Q: What is the starting design, and how does it sit on its target?

A: It is a 68-residue minibinder against a diguanylate cyclase from Alteromonas. All structures and binding effects here are computed, not measured.

Target: MTSGYLLLADIDNFKNVNDIYGHQSGDNVLCEVAERLSNNVRHFDILARFGGEEFIIFVPTKSEEAAVLFSQRLIRVIAENSFFISSYNINLKITMSLGAVYVEDINFNFDTAYKLADESLYMAKKQGKNRMCLSQKDLS

Starting binder: MKYLVHFRLYNLKPLSREDAKKFFELSLKLLDYIDEGKPDEEIEKLIKKIRKFGRKIGIFVTVKEEDE

Predicted starting complex, target first:
């Protein structure tokens, strides 16, 4: 029975990127975020874009420490290198926040797991963004 | 472990909630089949279903049998 962590990631202040630099620039940022995340997930990790600027990731591990370190690596990968906005010839610093929840059974209710991860994501943003929060409620 | 599964974004389009839910459910089912050691025929059938669905929504799945 596959267990692991459902991660919900969201680009911080993405509305500002669109408002200031236009939707073409925002789309280019999303593509680069997706590419950086894709290059940093492992075999059996699942990565998908969900909604406008959210990404959903599943990491099949029972280790909370491993999931936290992995989440922090993803956050760092986005933050550590700027994003080039060619139409304005500038480099932007962009960060990402992440909420995580442990799920013990892959047939779990996806909507419930998503809500818990989303609540943790909200906490990460409320605490200052550019970070992750782990749900205190596990799904089993 | 006999299979290596690699999910990779093929075309960066936002998924609808329904499509994302279906993709995750199918992908997680595949991981469970592999972990449980389901017959290869069942695993390969599910892989084909995931690949077909993924192509429709712009995601593709790379799966290969692990050497040795």
């Amino acid at each position: 029975m596959t267990s692991g962590y459902l991660l919900l990631a969201d680009i911080d202040n993405f509305k500002n990127v669109n408002d200031i630099y236009g939707h073409q620039s925002g789309d280019n940022v999303l593509c680069e975020v997706a590419e950086r995340l894709s290059n940093n997930v492992r075999h059996f990790d699942i990565l998908a874009r969900f909604g406008g600027e959210e990404f959903i990731i599943f990491v099949p591990t029972k280790s909370e420490e491993a999931a936290v370190l992995f989440s922090q690596r993803l956050i760092r990968v986005i933050a550590e290198n700027s994003f080039f906005i060619s139409s304005y010839n500038i480099n932007l610093k962009i960060t990402m926040s992440l909420g995580a929840v442990y799920v013990e059974d892959i047939n779990f209710n996806f909507d419930t797991a998503y809500k818990l991860a989303d609540e943790s994501l909200y906490m990460a943003k409320k605490q200052g963004k550019n970070r992750m929060c782990l749900s205190q409620k596990d799904l089993s | 472990m006999k299979y290596l599964v690699h999910f990779r974004l093929y075309n960066l389009k936002p998924l609808s909630r329904e499509d994302a839910k279906k993709f995750f459910e199918l992908s997680l089912k595949l991981l469970d089949y592999i972990d449980e050691g389901k017959p290869d025929e069942e695993i390969e059938k599910l892989i084909k279903k995931i690949r077909k669905f993924g192509r429709k929504i712009g995601i593709f799945v790379t799966v290969k049998e692990e050497d040795e």

The binder's first strand pairs with the target backbone at Phe44. Its first helix covers a hydrophobic patch including target Ile46, Phe58 and Phe110, and the connecting loop reaches target Cys31 and Arg49.

Q: What do Y10E and E44D do to the binder?

A: Predicted binding is essentially unchanged. Binder positions 10, in the loop, and 44, in the second helix, make no lasting target contact before or after.

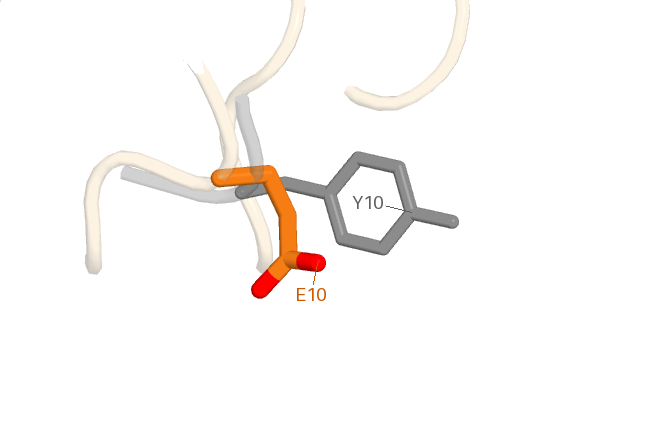
Y10E, with no target residue near enough to draw; close-ups show old side chains gray, new ones orange and target residues blue. Only one of the repeated predictions is pictured each time, with dashes for its possible hydrogen bonds; the discussion ignores those that don't recur across predictions.

Q: And V5E with F24D?

A: This candidate underperforms badly in silico, with no reliable pose. Binder Val5 pairs with target Phe44, while Phe24, in the first helix, nestles among target Leu6, Ile46, Ile56, Ile57, Phe58 and Phe110. Burying charge there is probably costly, though either change could be responsible.

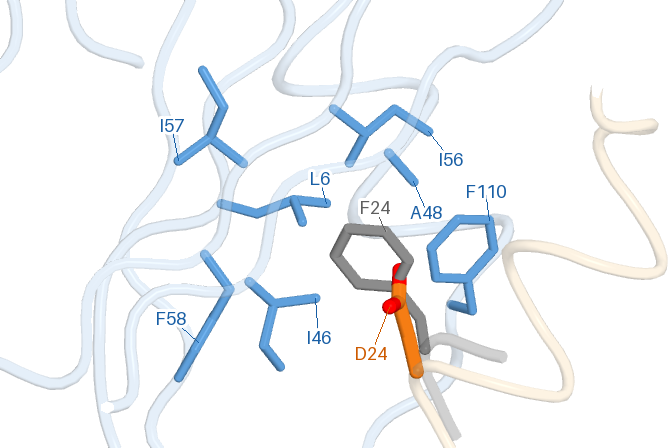
F24D, overlaid on the earlier pose, with target Leu6, Ile46, Phe58 and Phe110.

Q: What about Y3F?

A: It is predicted to be tolerated, without gain. Either ring on the first strand only grazes target Phe44, so the hydroxyl seems dispensable.

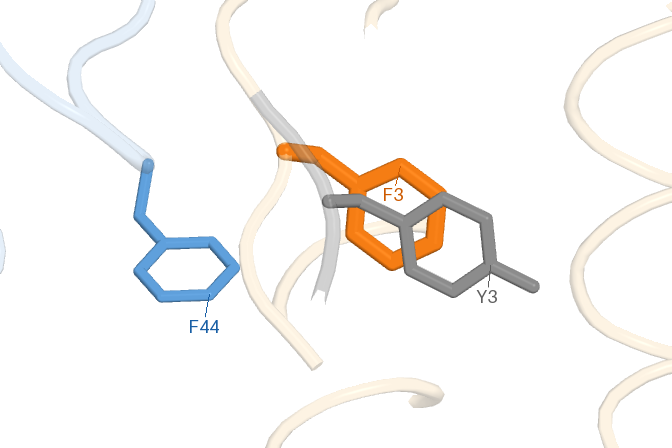
Y3F beside target Phe44, with the old binder overlaid on the new pose.

Q: How does L31I fare?

A: It performs about equally in silico. Both isomers offer target Phe44 a similar hydrophobic surface from the first helix. Binder Arg8 gains a hydrogen bond to target Asn39, without evident benefit.

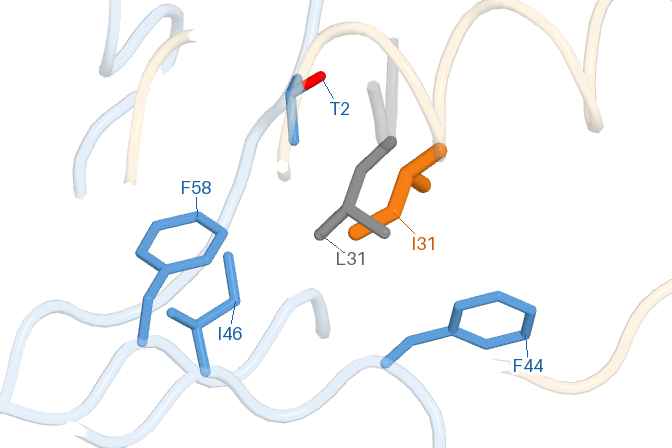
L31I with target Thr2, Phe44, Ile46 and Phe58.

Q: And L31I together with I59F?

A: The pair is expected to neither help nor hurt. Binder Ile31 now reaches target Ile46 as well as Phe44, while position 59, on the second strand, stays uninvolved. The starting sequence remains the working design.

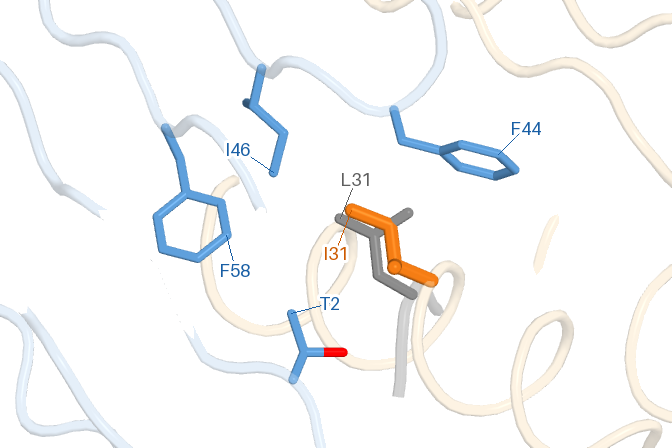
L31I near target Phe44, Ile46 and Phe58.

Q: What happens with A20N and K21R?

A: The candidate is predicted to bind worse, and its placement is uncertain. In the first helix, binder Ala20 rests against target Phe50, and Lys21 lies on target Phe110 and forms a salt bridge with Asp111. Arginine keeps the charge, so a larger, polar asparagine may be the problem, but neither change appears alone.

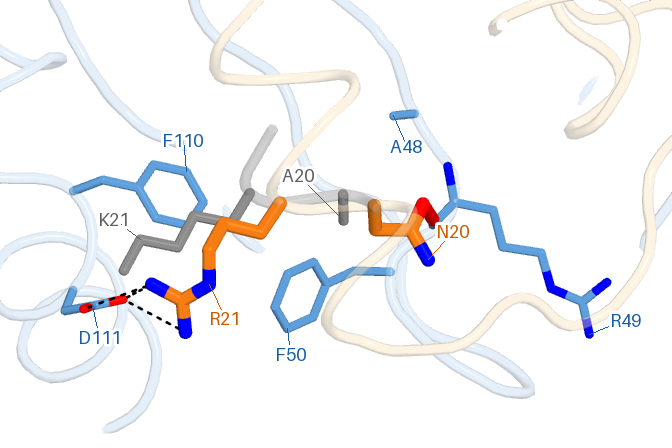
A20N and K21R with target Phe50, Phe110 and Asp111.

Q: What about L4I and D35E?

A: Expected affinity stays level. On the first strand, Ile4 keeps target His43 but loses Phe44. In the first helix, the longer Glu35 hydrogen-bonds to target Thr2, where aspartate only brushed Met1. These shifts may cancel or matter little.

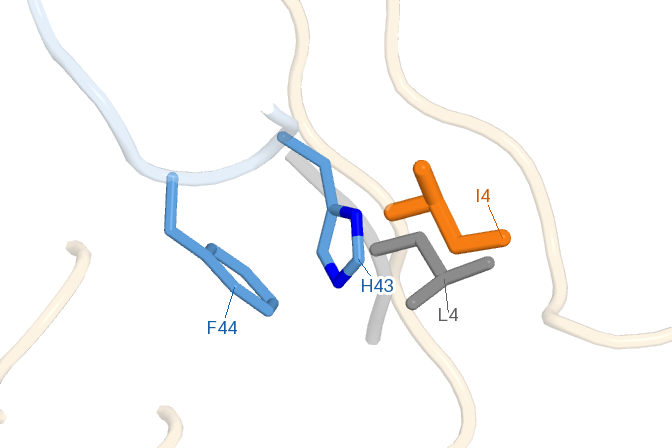
L4I with target His43 and Phe44.

Q: And V5I with F24V?

A: They are expected to reduce affinity, and no dependable pose emerges. Both remain hydrophobic, but valine probably cannot fill the space Phe24 occupies between target Leu6, Phe58 and Phe110. A bulkier residue against target Phe44 could also contribute.

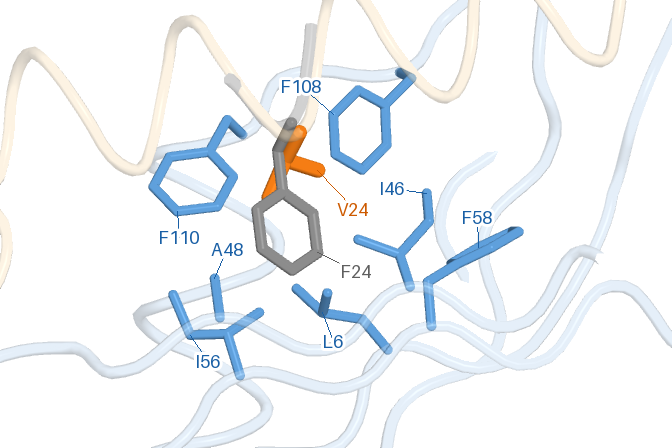
F24V with target Leu6, Ile46, Phe58 and Phe110.

Q: What do R8H and K13Y do?

A: They are neutral in silico. Strand residue 8 loses its faint contact with target Ser38 and Asn39, and loop residue 13 only skims target Arg49 either way.

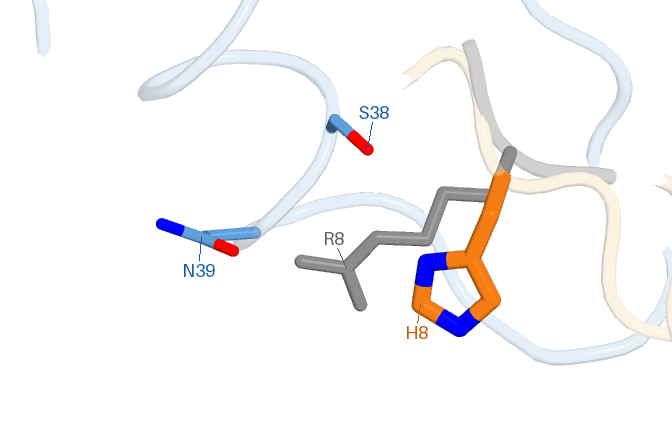
R8H with target Ser38 and Asn39.

Q: How about L12P and S27A?

A: This candidate is predicted to bind far better and becomes the working design. In the loop, Leu12 touches target Cys31, whereas Pro12 sits against Ala34 and Arg49 and makes a backbone hydrogen bond to Arg49. Binder Leu9 gains a backbone hydrogen bond to target Ser38, suggesting the strand and loop settle closer. In the helix, Ala27 keeps serine's contact with target Ile46 without a hydroxyl, which may suit that nonpolar surface. Their contributions cannot be separated.

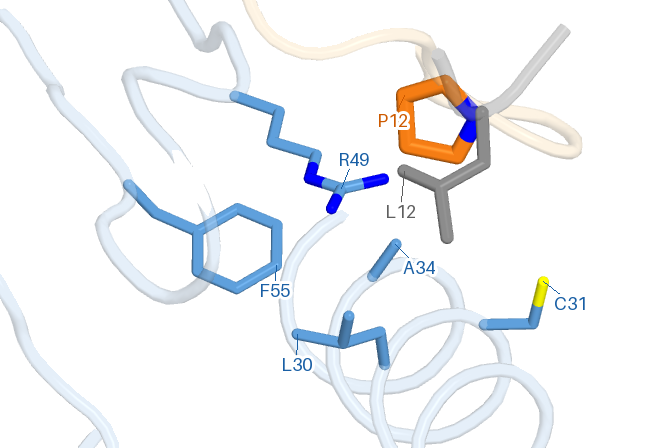
L12P with target Cys31, Ala34 and Arg49.

Q: What do R8K and L15I do to that design?

A: They are predicted to be severely damaging. Loop residue Leu15 makes backbone hydrogen bonds with target Arg49 and Gly51, but Ile15 only leans on Arg49. Branching close to the backbone may distort the loop. Lys8 also loses arginine's hydrogen bond to target Asn39, so the cause is not isolated.

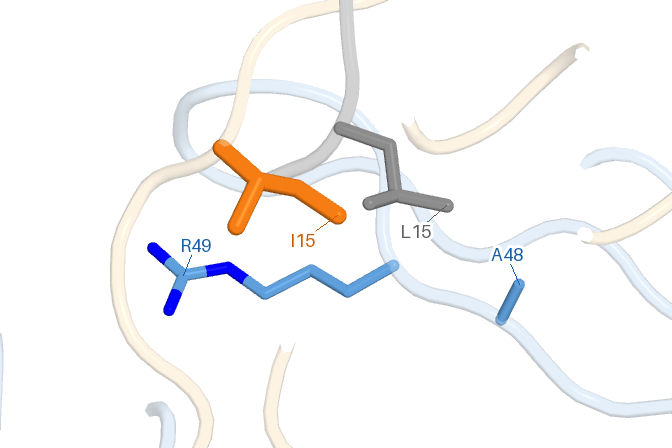
L15I with target Ala48 and Arg49.

Q: And F7Y?

A: It outperforms the working design in silico and replaces it. Either ring on the first strand lies against target Ile46. Elsewhere, binder Arg17 gains bonds to target Glu54 and Tyr114, but those also appear in the previous candidate, so the contacts do not clearly explain the gain.

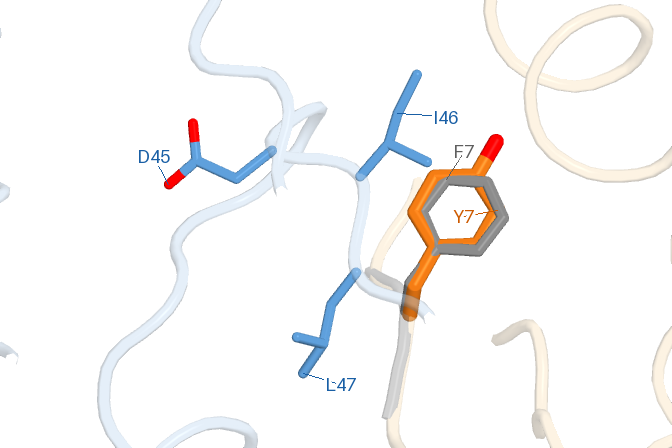
F7Y with target Asp45, Ile46 and Leu47.

Q: What about R8H by itself?

A: It is predicted to be tolerated, and the working design stays. Histidine still touches target Ser38 and hydrogen-bonds to Glu35 instead of Asn39. That polar target helix apparently accepts either partner.

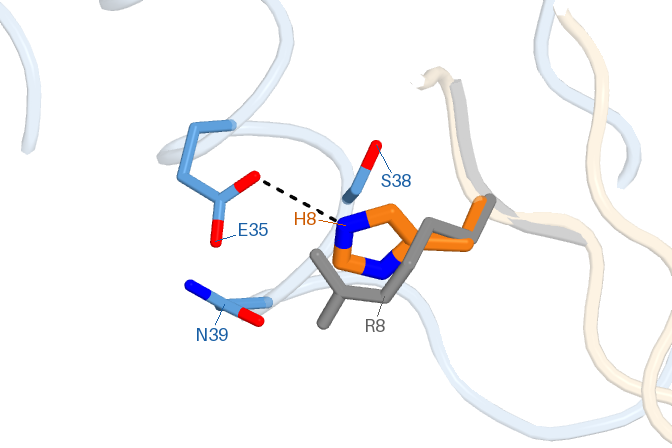
R8H with target Glu35, Ser38 and Asn39.

Q: And P12V?

A: Predicted binding is about the same, so proline stays. Valine trades target Ala34 for Leu30 and Arg49, keeping Cys31 and the backbone hydrogen bond to Arg49. A compact side chain may matter more than proline's ring.

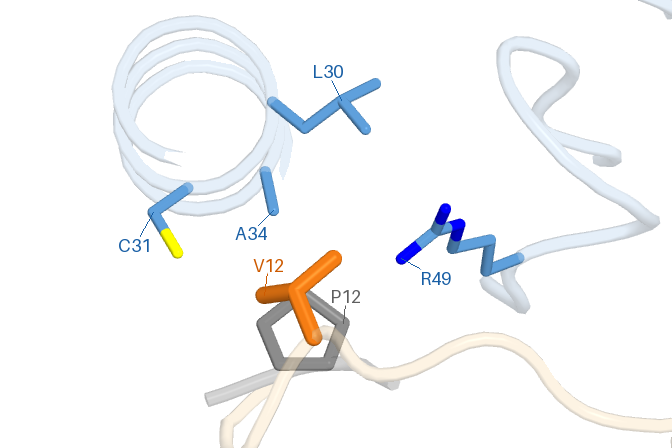
P12V with target Leu30, Cys31, Ala34 and Arg49.

Q: What happens with Y3N and F24Y?

A: They are expected to hurt greatly, leaving no trustworthy pose. Binder Tyr3 hardly meets target Phe44, so suspicion falls on Tyr24, which would push a hydroxyl into the hydrophobic pocket around target Phe58 and Phe110. Asparagine might also weaken the first strand.

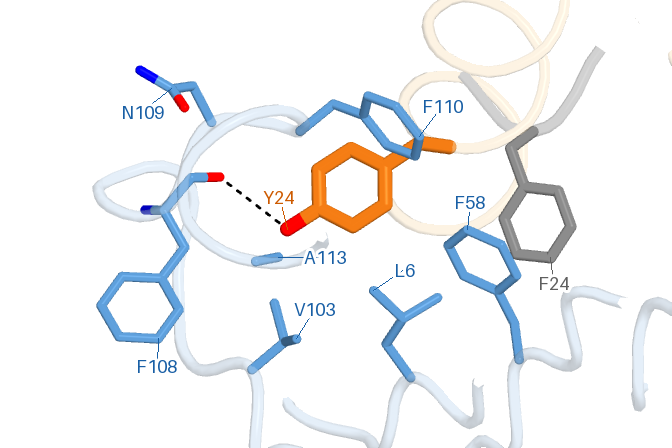
F24Y with target Leu6, Phe58, Phe108 and Phe110.

Q: And L9I with F23Y?

A: The pair is expected to enhance affinity and is kept. Strand residue Ile9 retains leucine's contacts with target Ala34, Leu47, Ala48 and Phe55, and its backbone bond to Ser38. In the helix, Phe23 only grazes target Leu47 and Ala48, whereas Tyr23 rests on Ile46 and Ala48 and hydrogen-bonds to the Leu47 backbone. That satisfied hydroxyl is a plausible source of the gain, though it is not isolated.

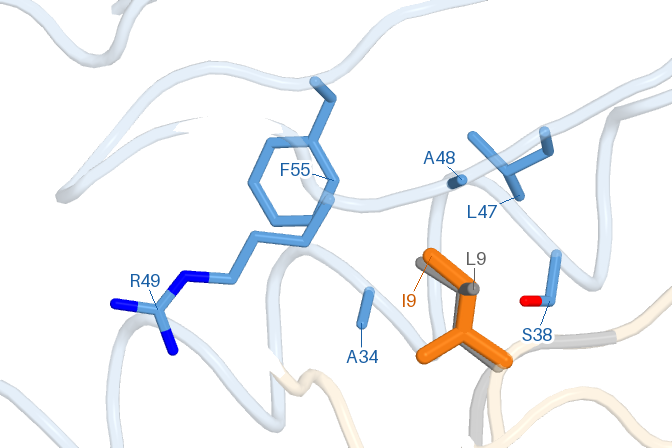
L9I with target Ala34, Ser38, Leu47, Ala48 and Phe55.

Q: Which design is best overall?

A: The one carrying F7Y, L9I, L12P, F23Y and S27A. It is predicted to bind far better than the start, with a confidently modelled interface.

Final binder: MKYLVHYRIYNPKPLSREDAKKYFELALKLLDYIDEGKPDEEIEKLIKKIRKFGRKIGIFVTVKEEDE

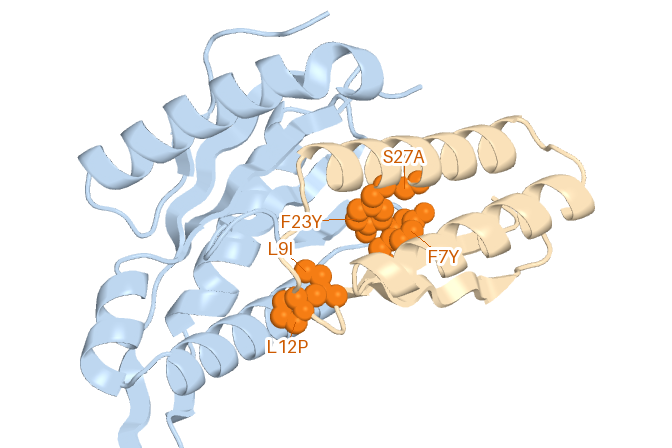
The final complex, target pale blue and binder pale orange, with changed side chains as orange spheres.

Q: What does this target want from a binder?

A: The predictions favor hydrophobic packing bordered by backbone hydrogen bonds. On the binder's first strand, that means Val5 paired with target Phe44, tyrosine at 7, and an aliphatic residue at 9 near target Phe55. In the loop, they favor proline or valine at 12, with Leu15's backbone bonded to target Arg49.

In the helix, they favor Phe24 in the pocket, Tyr23 reaching the target backbone, small residues at 20 and 27, Lys21 near target Asp111, and leucine or isoleucine at 31. Binder positions 10, 13, 44 and 59 look permissive. The predictions argue against charged, smaller or hydroxyl-bearing replacements for Phe24, and against disturbing Val5, Leu15 or the Ala20 and Lys21 pair, although each of these warnings rests on paired changes.